The binder, an antibody Fv, covers a patch of helix, strand and loop near the N-terminus of its target, a GST N-terminal domain-containing protein from the Parcubacteria group.

Target sequence: MLTLYLQPFCHYCERVLRFISEHELSVHTKDISREASVATELIALGGKRQVPYLIDETAGVSMYESADIIEYLKTHYVH

Starting Fv: VH: EVQLVESGGGLVQPGGSLRLSCAASGYTFSKYWMHWVRQAPGKGLEWVGYNFLLFGLINYNEKFKGRFTISSDKSKNTAYLQMNSLRAEDTAVYYCSRASFVPGLDYWGQGTLVTVSS VL: DIQMTQSPSSLSASVGDRVTITCRASQAIDDYLAWYQQKPGKAPKLLIYSASNLQTGVPSRFSGSGSGTDFTLTISSLQPEDFATYYCQELYSSPFTFGQGTKVEIK

Co-folded model of the target and the binder:
Amino acid sequence: MLTLYLQPFCHYCERVLRFISEHELSVHTKDISREASVATELIALGGKRQVPYLIDETAGVSMYESADIIEYLKTHYVH
Amino acid sequence: EVQLVESGGGLVQPGGSLRLSCAASGYTFSKYWMHWVRQAPGKGLEWVGYNFLLFGLINYNEKFKGRFTISSDKSKNTAYLQMNSLRAEDTAVYYCSRASFVPGLDYWGQGTLVTVSS
Amino acid sequence: DIQMTQSPSSLSASVGDRVTITCRASQAIDDYLAWYQQKPGKAPKLLIYSASNLQTGVPSRFSGSGSGTDFTLTISSLQPEDFATYYCQELYSSPFTFGQGTKVEIK
Repeated sequence: MLTLYLQPFCHYCERVLRFISEHELSVHTKDISREASVATELIALGGKRQVPYLIDETAGVSMYESADIIEYLKTHYVH
Repeated sequence: EVQLVESGGGLVQPGGSLRLSCAASGYTFSKYWMHWVRQAPGKGLEWVGYNFLLFGLINYNEKFKGRFTISSDKSKNTAYLQMNSLRAEDTAVYYCSRASFVPGLDYWGQGTLVTVSS
Repeated sequence: DIQMTQSPSSLSASVGDRVTITCRASQAIDDYLAWYQQKPGKAPKLLIYSASNLQTGVPSRFSGSGSGTDFTLTISSLQPEDFATYYCQELYSSPFTFGQGTKVEIK
């Protein structure tokens, strides 16, 4: 299960979302601007309030940085 | 050219319901955020909520959660604001506005007036 | 919720004057701030996005500056068509709060 933490006004989030949409990937999204608890959750998981942030729960992998996220998704989820 | 046109405003009694529409044209509707903002007569602007259709993201100002519902119809390039249990303090001009991923609401409709009075 | 406080609430100035409007956030919001112009009976119009970027079609006499908590909108040489109410808005966290507005009147 893939989860992407994002916010509405985030250019790097846009890059990841365009990639996800273009390749029709299944990714659960969490908006850190929606509730303080979502932002707190992100900080607890990744160590800083920064988006985009990806968690691949099945693989036990997580990462910041839109370029790294896109490369990870491309390598593991695009055929 | 980007255009947003609100409709569906009018006079309604307290406790009533009203559905506002925002018809969008001139851009790819599903790829942008649609925000709702209201302005009571002689007052400032108040954010109501947004919808981002491509990923089914919806968010509300907590003061309206449970009374207002944001939705859209892709086939009609139209966003909706369903308002229930209306109160006198909900009297305002309601705007829809578009946003990209940069901080700013870049195009606005002309607004539609909702008047809640007995 | 983030509080956005604008100063002044209103002002009068002459054509050609430099006008400065400030907006203060109750917590740091990075550059997640926009400025809008609203004329009577009209919808707001985006002037500045991301605190300092001029929106397409907006005259270059408008500029924005600041980050964190303190932000400024400047009109370098006020024109008769700049009579309006100006609003800032934070876009950092929900609810996305507007300032109370600054009414600019031409003497």

Numbering runs sequentially along each chain rather than following an antibody scheme. Every structure and outcome here is a computed prediction, not a laboratory measurement.

At the outset, side chains from both antibody chains surround the target's Pro8–Phe9 loop. Heavy-chain Leu54, Phe55 and Phe101 lie along the adjoining target helix, while heavy-chain Tyr50 and light-chain Ser94 reach the stretch from target Asp31 to Arg34. This Fv is the first working design.

## Trial 1: heavy-chain 33

Relative to the working design, heavy-chain p.Trp33Tyr weakens the predicted association. In CDR-H1, Trp33 rests against target Pro8 and hydrogen-bonds to its backbone. Tyrosine keeps an aromatic ring but places its donor differently. The variant cannot be positioned reliably, so the cause remains uncertain.

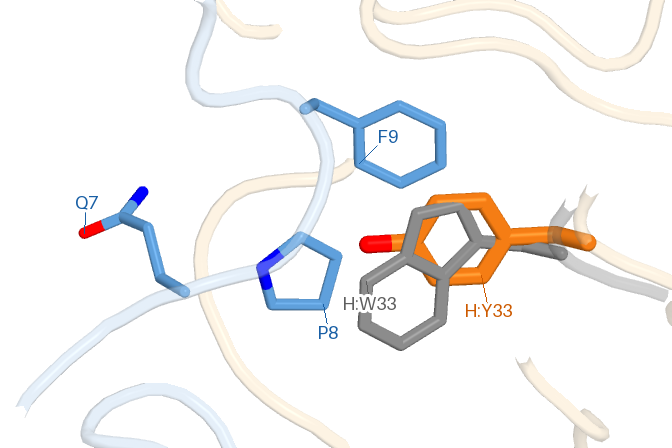
Heavy-chain p.Trp33Tyr near target Gln7, Pro8 and Phe9, with the old side chain gray, the new one orange and the target blue. Dashes in these pictures mark polar contacts in a single prediction; only those that persist from model to model count as bonds in the text.

## Trial 2: heavy-chain 102

The heavy-chain p.Val102Tyr variant is predicted to engage the target about as strongly as the working design. This CDR-H3 valine only grazes target Phe9, whereas tyrosine lies against target His11 and hydrogen-bonds to it. The added contact brings no clear benefit, and valine stays.

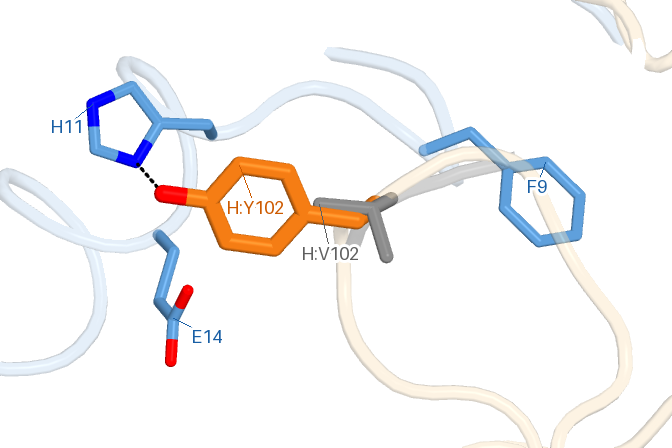
Heavy-chain p.Val102Tyr with target Phe9, His11 and Glu14.

## Trial 3: heavy-chain 50

Predicted affinity after heavy-chain p.Tyr50Phe stands below that of the working design. Tyr50, in CDR-H2, sets its ring against target Pro8 and hydrogen-bonds to target Asp31. Phenylalanine removes only the hydroxyl, which suggests that this group matters here, although the variant gives no dependable pose to inspect.

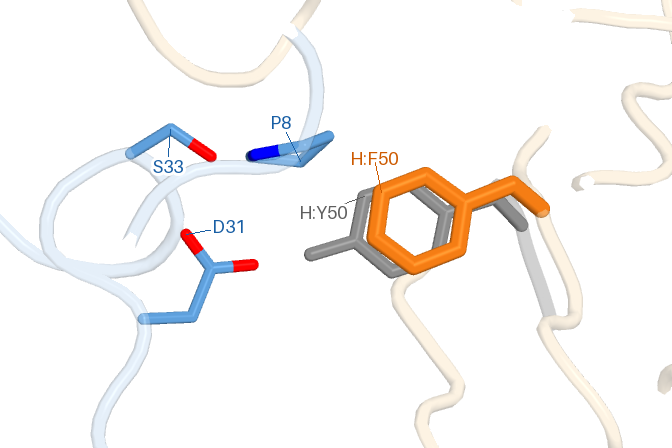
Heavy-chain p.Tyr50Phe with target Pro8, Asp31 and Ser33.

## Trial 4: heavy-chain 33

With heavy-chain p.Trp33Ile, the binder underperforms the working design in the model. Isoleucine is hydrophobic but offers target Pro8 neither a flat ring nor a side-chain donor. Its placement is unresolved, and since tyrosine also falls short in this setting, a ring alone seems insufficient.

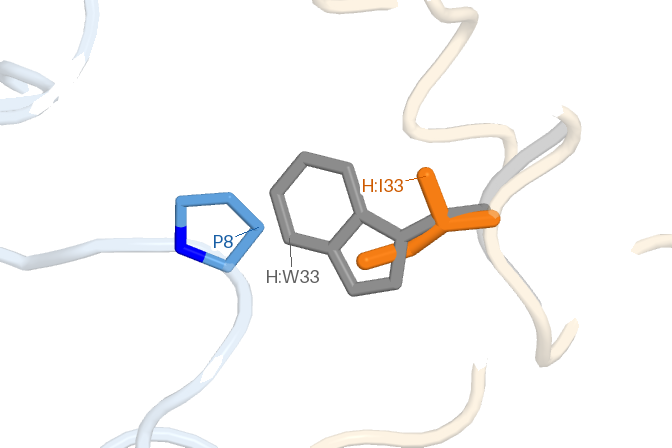
Heavy-chain p.Trp33Ile beside target Pro8.

## Trial 5: light-chain 91

If light-chain p.Leu91Ile is made, the binder is expected to bind worse. Leu91, in CDR-L3, sits against target Phe9. Isoleucine has the same volume but branches nearer the backbone, which may suit that ring less well. No trustworthy complex emerges to confirm this.

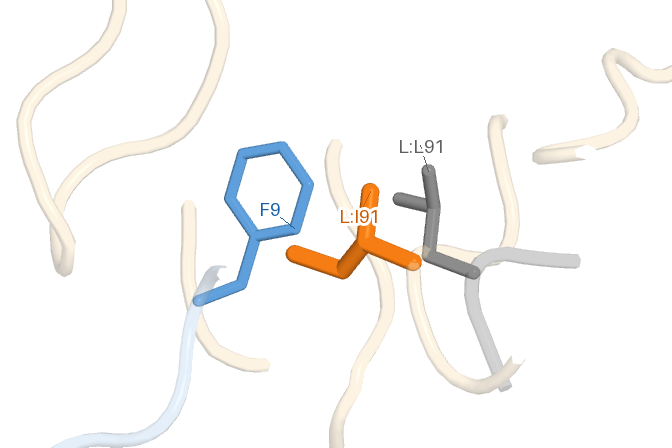
Light-chain p.Leu91Ile beside target Phe9.

## Trial 6: light-chain 92

With light-chain p.Tyr92Gln in place, predicted binding stays about level. The CDR-L3 tyrosine lies along target Arg49 and hydrogen-bonds to it, while glutamine merely brushes target Arg49 and Ser33. Heavy-chain Trp33 also loses its hydrogen bond to target Pro8. These interactions appear dispensable here, but with nothing gained, Tyr92 stays.

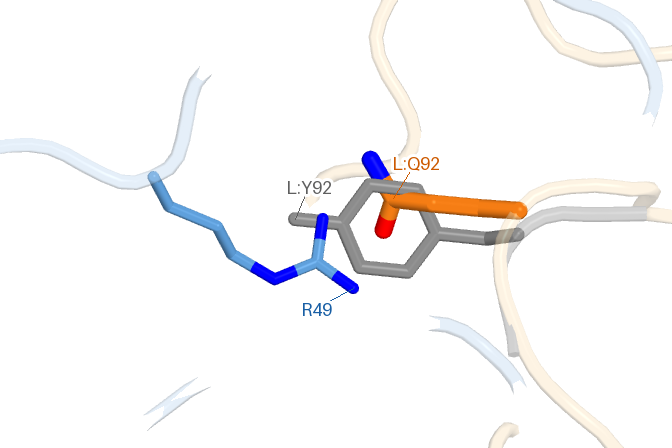
Light-chain p.Tyr92Gln beside target Arg49.

## Trial 7: light-chain 94

Light-chain p.Ser94Thr weakens the modelled association relative to the working design. Ser94, also in CDR-L3, makes a backbone-to-backbone hydrogen bond with target Ser33 and touches target Arg34. An extra methyl group could crowd so close an approach, though the variant's pose is too uncertain to tell.

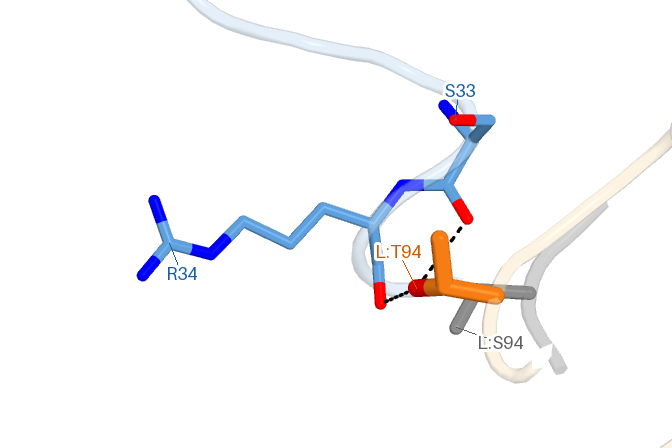
Light-chain p.Ser94Thr with target Ser33 and Arg34.

## Trial 8: heavy-chain 50

The heavy-chain p.Tyr50Arg variant is predicted to engage the target less strongly than the working design. Arginine could in principle pair with target Asp31, but the model finds no convincing arrangement. A flexible, charged side chain is probably a poor substitute for a ring against target Pro8.

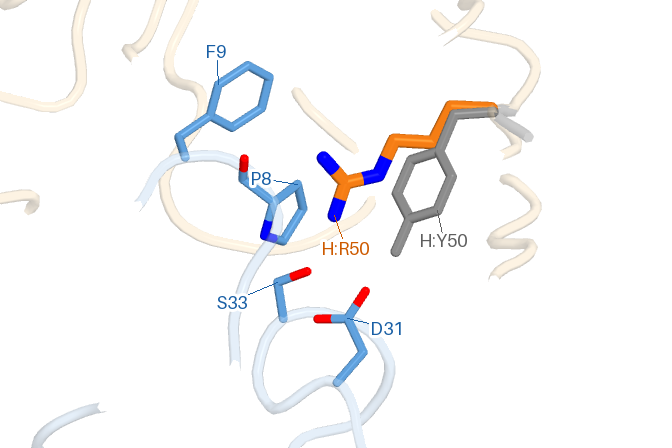
Heavy-chain p.Tyr50Arg, laid onto the earlier design's pose, with target Pro8, Phe9, Asp31 and Ser33.

## Trial 9: heavy-chain 35

Computed affinity after heavy-chain p.His35Met stands above that of the working design. Both residues contact target Phe9 from CDR-H1, but flexible, nonpolar methionine may fit the ring better. Heavy-chain Leu105 now reaches Phe9 too, and heavy-chain Phe101 gains a backbone-to-backbone hydrogen bond with target His11. Hydrogen bonds from heavy-chain Trp33 to target Pro8 and from light-chain Tyr32 to target Gln7 disappear. Met35 joins the working design.

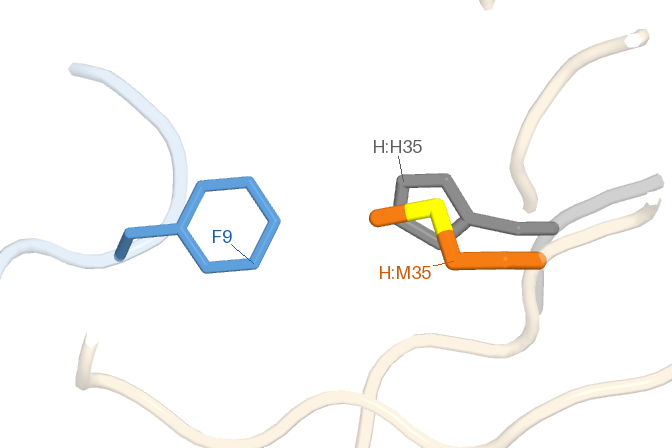
Heavy-chain p.His35Met beside target Phe9.

## Trial 10: heavy-chain 59

Carrying heavy-chain p.Asn59Trp, the binder is predicted to perform much like the working design. Either residue at this CDR-H2 position rests against target Arg34, and in the variant heavy-chain Tyr50 also hydrogen-bonds to that arginine. The bulk seems tolerated but unrewarded, so asparagine remains.

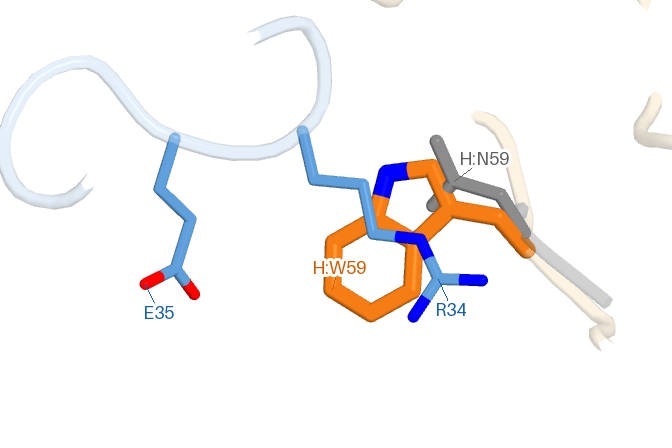
Heavy-chain p.Asn59Trp with target Arg34 and Glu35.

## Trial 11: heavy-chain 50

If heavy-chain p.Tyr50Ile is made, the binder is expected to bind far worse, and it has no reliable docked position. Isoleucine removes both the ring that meets target Pro8 and the hydroxyl that reaches target Asp31. Losing the two together plausibly accounts for the large drop.

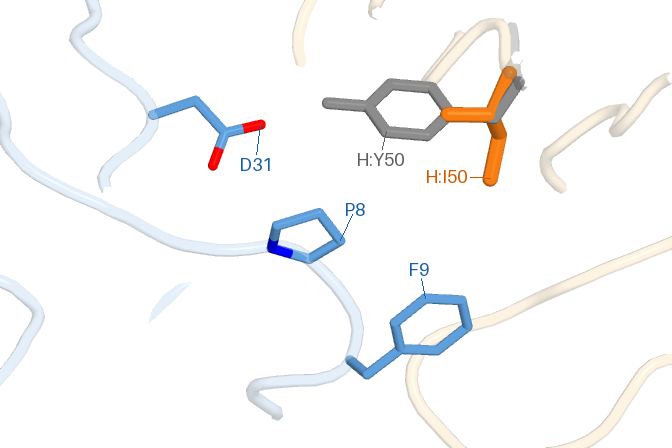
Heavy-chain p.Tyr50Ile with target Pro8, Phe9 and Asp31.

## Trial 12: heavy-chain 50

With heavy-chain p.Tyr50Glu in place, predicted binding falls, and the pose is again unresolved. Glutamate gives up the ring against target Pro8 and would bring a like charge toward target Asp31. Since arginine also loses ground, the position seems to need tyrosine's shape and hydroxyl more than either charge.

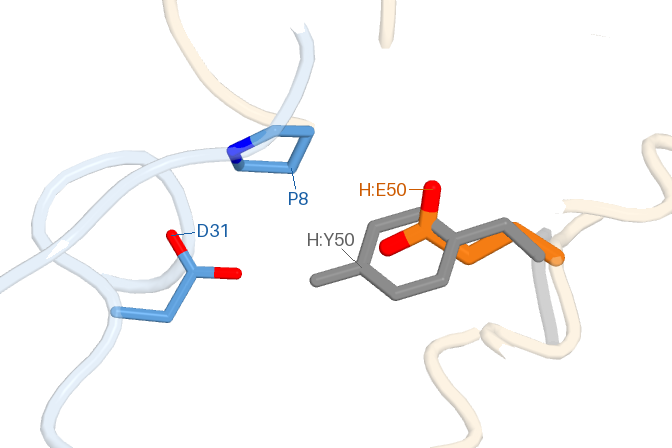
Heavy-chain p.Tyr50Glu with target Pro8 and Asp31.

## Trial 13: heavy-chain 33

Relative to the working design, which now carries Met35, heavy-chain p.Trp33Tyr strengthens the predicted association. Trp33 here touches target Pro8 without a hydrogen bond, whereas tyrosine contacts both Pro8 and Phe9, and heavy-chain Leu105 loses touch with Phe9. Tyr33 is carried forward.

This same mutation was unfavorable in trial 1, and the only difference in sequence is heavy-chain position 35. Methionine there may reshape the site so that the smaller ring fits better.

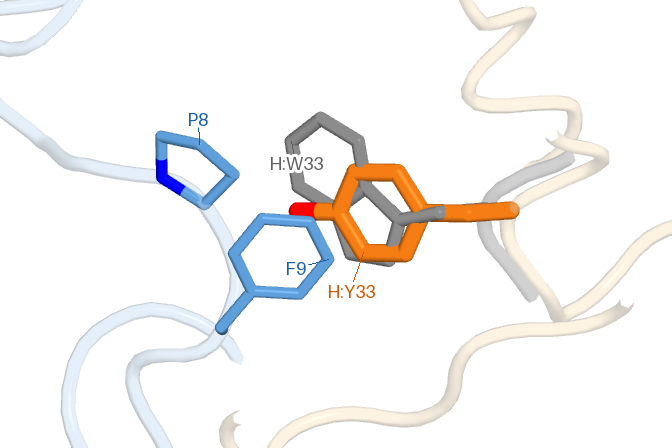
Heavy-chain p.Trp33Tyr with target Pro8 and Phe9.

## Trial 14: heavy-chain 58

The heavy-chain p.Ile58Glu variant is predicted to engage the target more strongly than the working design, and it is kept. Old and new residues at this CDR-H2 position only skim target Arg34. Heavy-chain Phe55 trades target Ile20 for Arg18, heavy-chain Phe101 picks up target Cys10, and heavy-chain Phe52 leaves target Leu17. Attraction between glutamate and Arg34 may help, but the contacts do not clearly explain the gain.

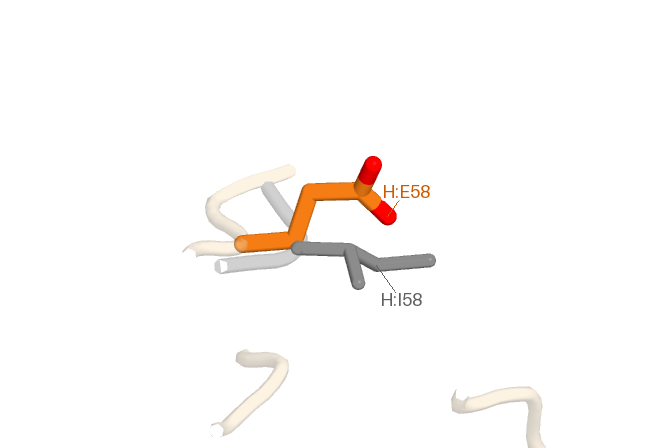
Heavy-chain p.Ile58Glu, with no target residue close enough to be drawn.

## Trial 15: heavy-chain 57

Predicted affinity after heavy-chain p.Leu57Tyr stands below that of the working design. The CDR-H2 leucine lightly touches target Leu17 and Thr29, while tyrosine meets target Asp31 and hydrogen-bonds to it. Heavy-chain Phe52, Phe55 and Leu105 gain contacts with target Leu17, Thr29 and Phe9, respectively. However, Phe55 leaves target Arg18 and Ser21, and heavy-chain Tyr33 leaves target Phe9. The rearrangement may cost more than the new bond returns, and leucine stays.

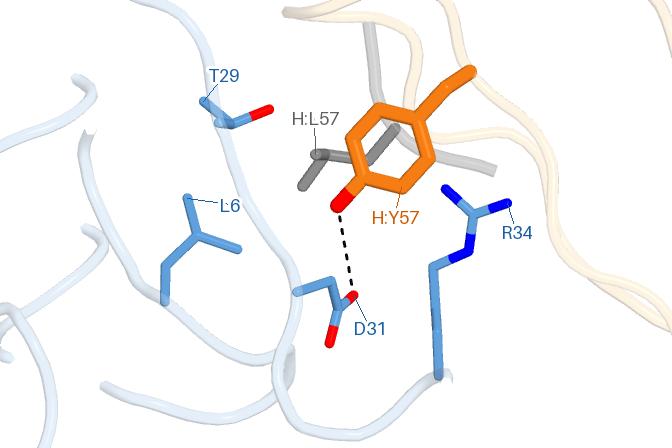
Heavy-chain p.Leu57Tyr, with the old binder laid onto the new pose, near target Leu6, Thr29, Asp31 and Arg34.

## Trial 16: light-chain 91

With light-chain p.Leu91Trp, the binder far outperforms the working design in the model, and the mutation is kept. Tryptophan, like leucine, contacts target Phe9, but the pose shifts. Heavy-chain Lys31 forms a salt bridge with target Glu24, and heavy-chain Tyr33 meets and hydrogen-bonds to target Glu14. Heavy-chain Tyr50 loses its bond to target Asp31, while heavy-chain Phe55 and Phe101 release target Arg18 and Cys10, respectively.

Taken with the isoleucine result, this suggests that shape matters beyond hydrophobicity. The broad indole may seat Phe9 in a way that allows the new polar contacts.

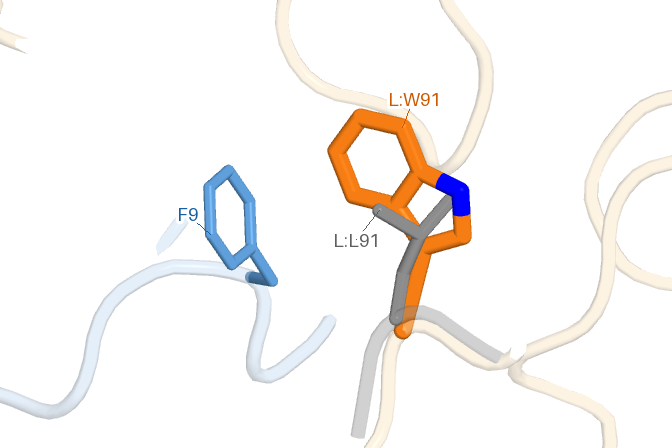
Light-chain p.Leu91Trp beside target Phe9, with the old binder laid onto the new pose.

## What the target wants

The best design combines heavy-chain p.Trp33Tyr/p.His35Met/p.Ile58Glu with light-chain p.Leu91Trp. It is predicted to bind far better than the starting Fv, with a confidently modelled interface.

Final Fv: VH: EVQLVESGGGLVQPGGSLRLSCAASGYTFSKYYMMWVRQAPGKGLEWVGYNFLLFGLENYNEKFKGRFTISSDKSKNTAYLQMNSLRAEDTAVYYCSRASFVPGLDYWGQGTLVTVSS VL: DIQMTQSPSSLSASVGDRVTITCRASQAIDDYLAWYQQKPGKAPKLLIYSASNLQTGVPSRFSGSGSGTDFTLTISSLQPEDFATYYCQEWYSSPFTFGQGTKVEIK

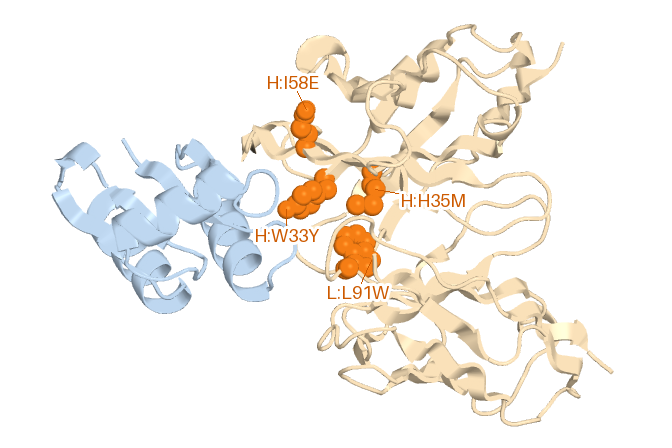
The whole final complex, with the target pale blue, the binder pale orange and side chains that differ from the start as orange spheres.

Above all, the predictions favor an aromatic enclosure for target Pro8 and Phe9, built from heavy-chain Tyr33 and Tyr50 and light-chain Trp91 and Phe96. Tyr33 is favored once heavy-chain Met35 is present, although Met35 is not among the final direct contacts. Tyr50 beats every replacement tried, but its bond to target Asp31 is absent from the final pose, where its hydroxyl is untested.

Along the target helix, the model places hydrophobic heavy-chain Leu54, Phe55 and Phe101 over the stretch from Glu14 to Ser21, while light-chain Asp31 and Tyr32 hold target His11. Complementary charges complete the interface: heavy-chain Lys31 pairs with target Glu24, and heavy-chain Glu58 now forms a salt bridge with target Arg34.

In the backgrounds tested, the predictions argue against replacing heavy-chain Tyr50, placing tyrosine at heavy-chain 57, or using β-branched residues at heavy-chain 33 and light-chain 91 and 94. Larger aromatics at heavy-chain 59 and 102 add hydrogen bonds without a clear predicted gain, so the fit around target Pro8 and Phe9 deserves attention first.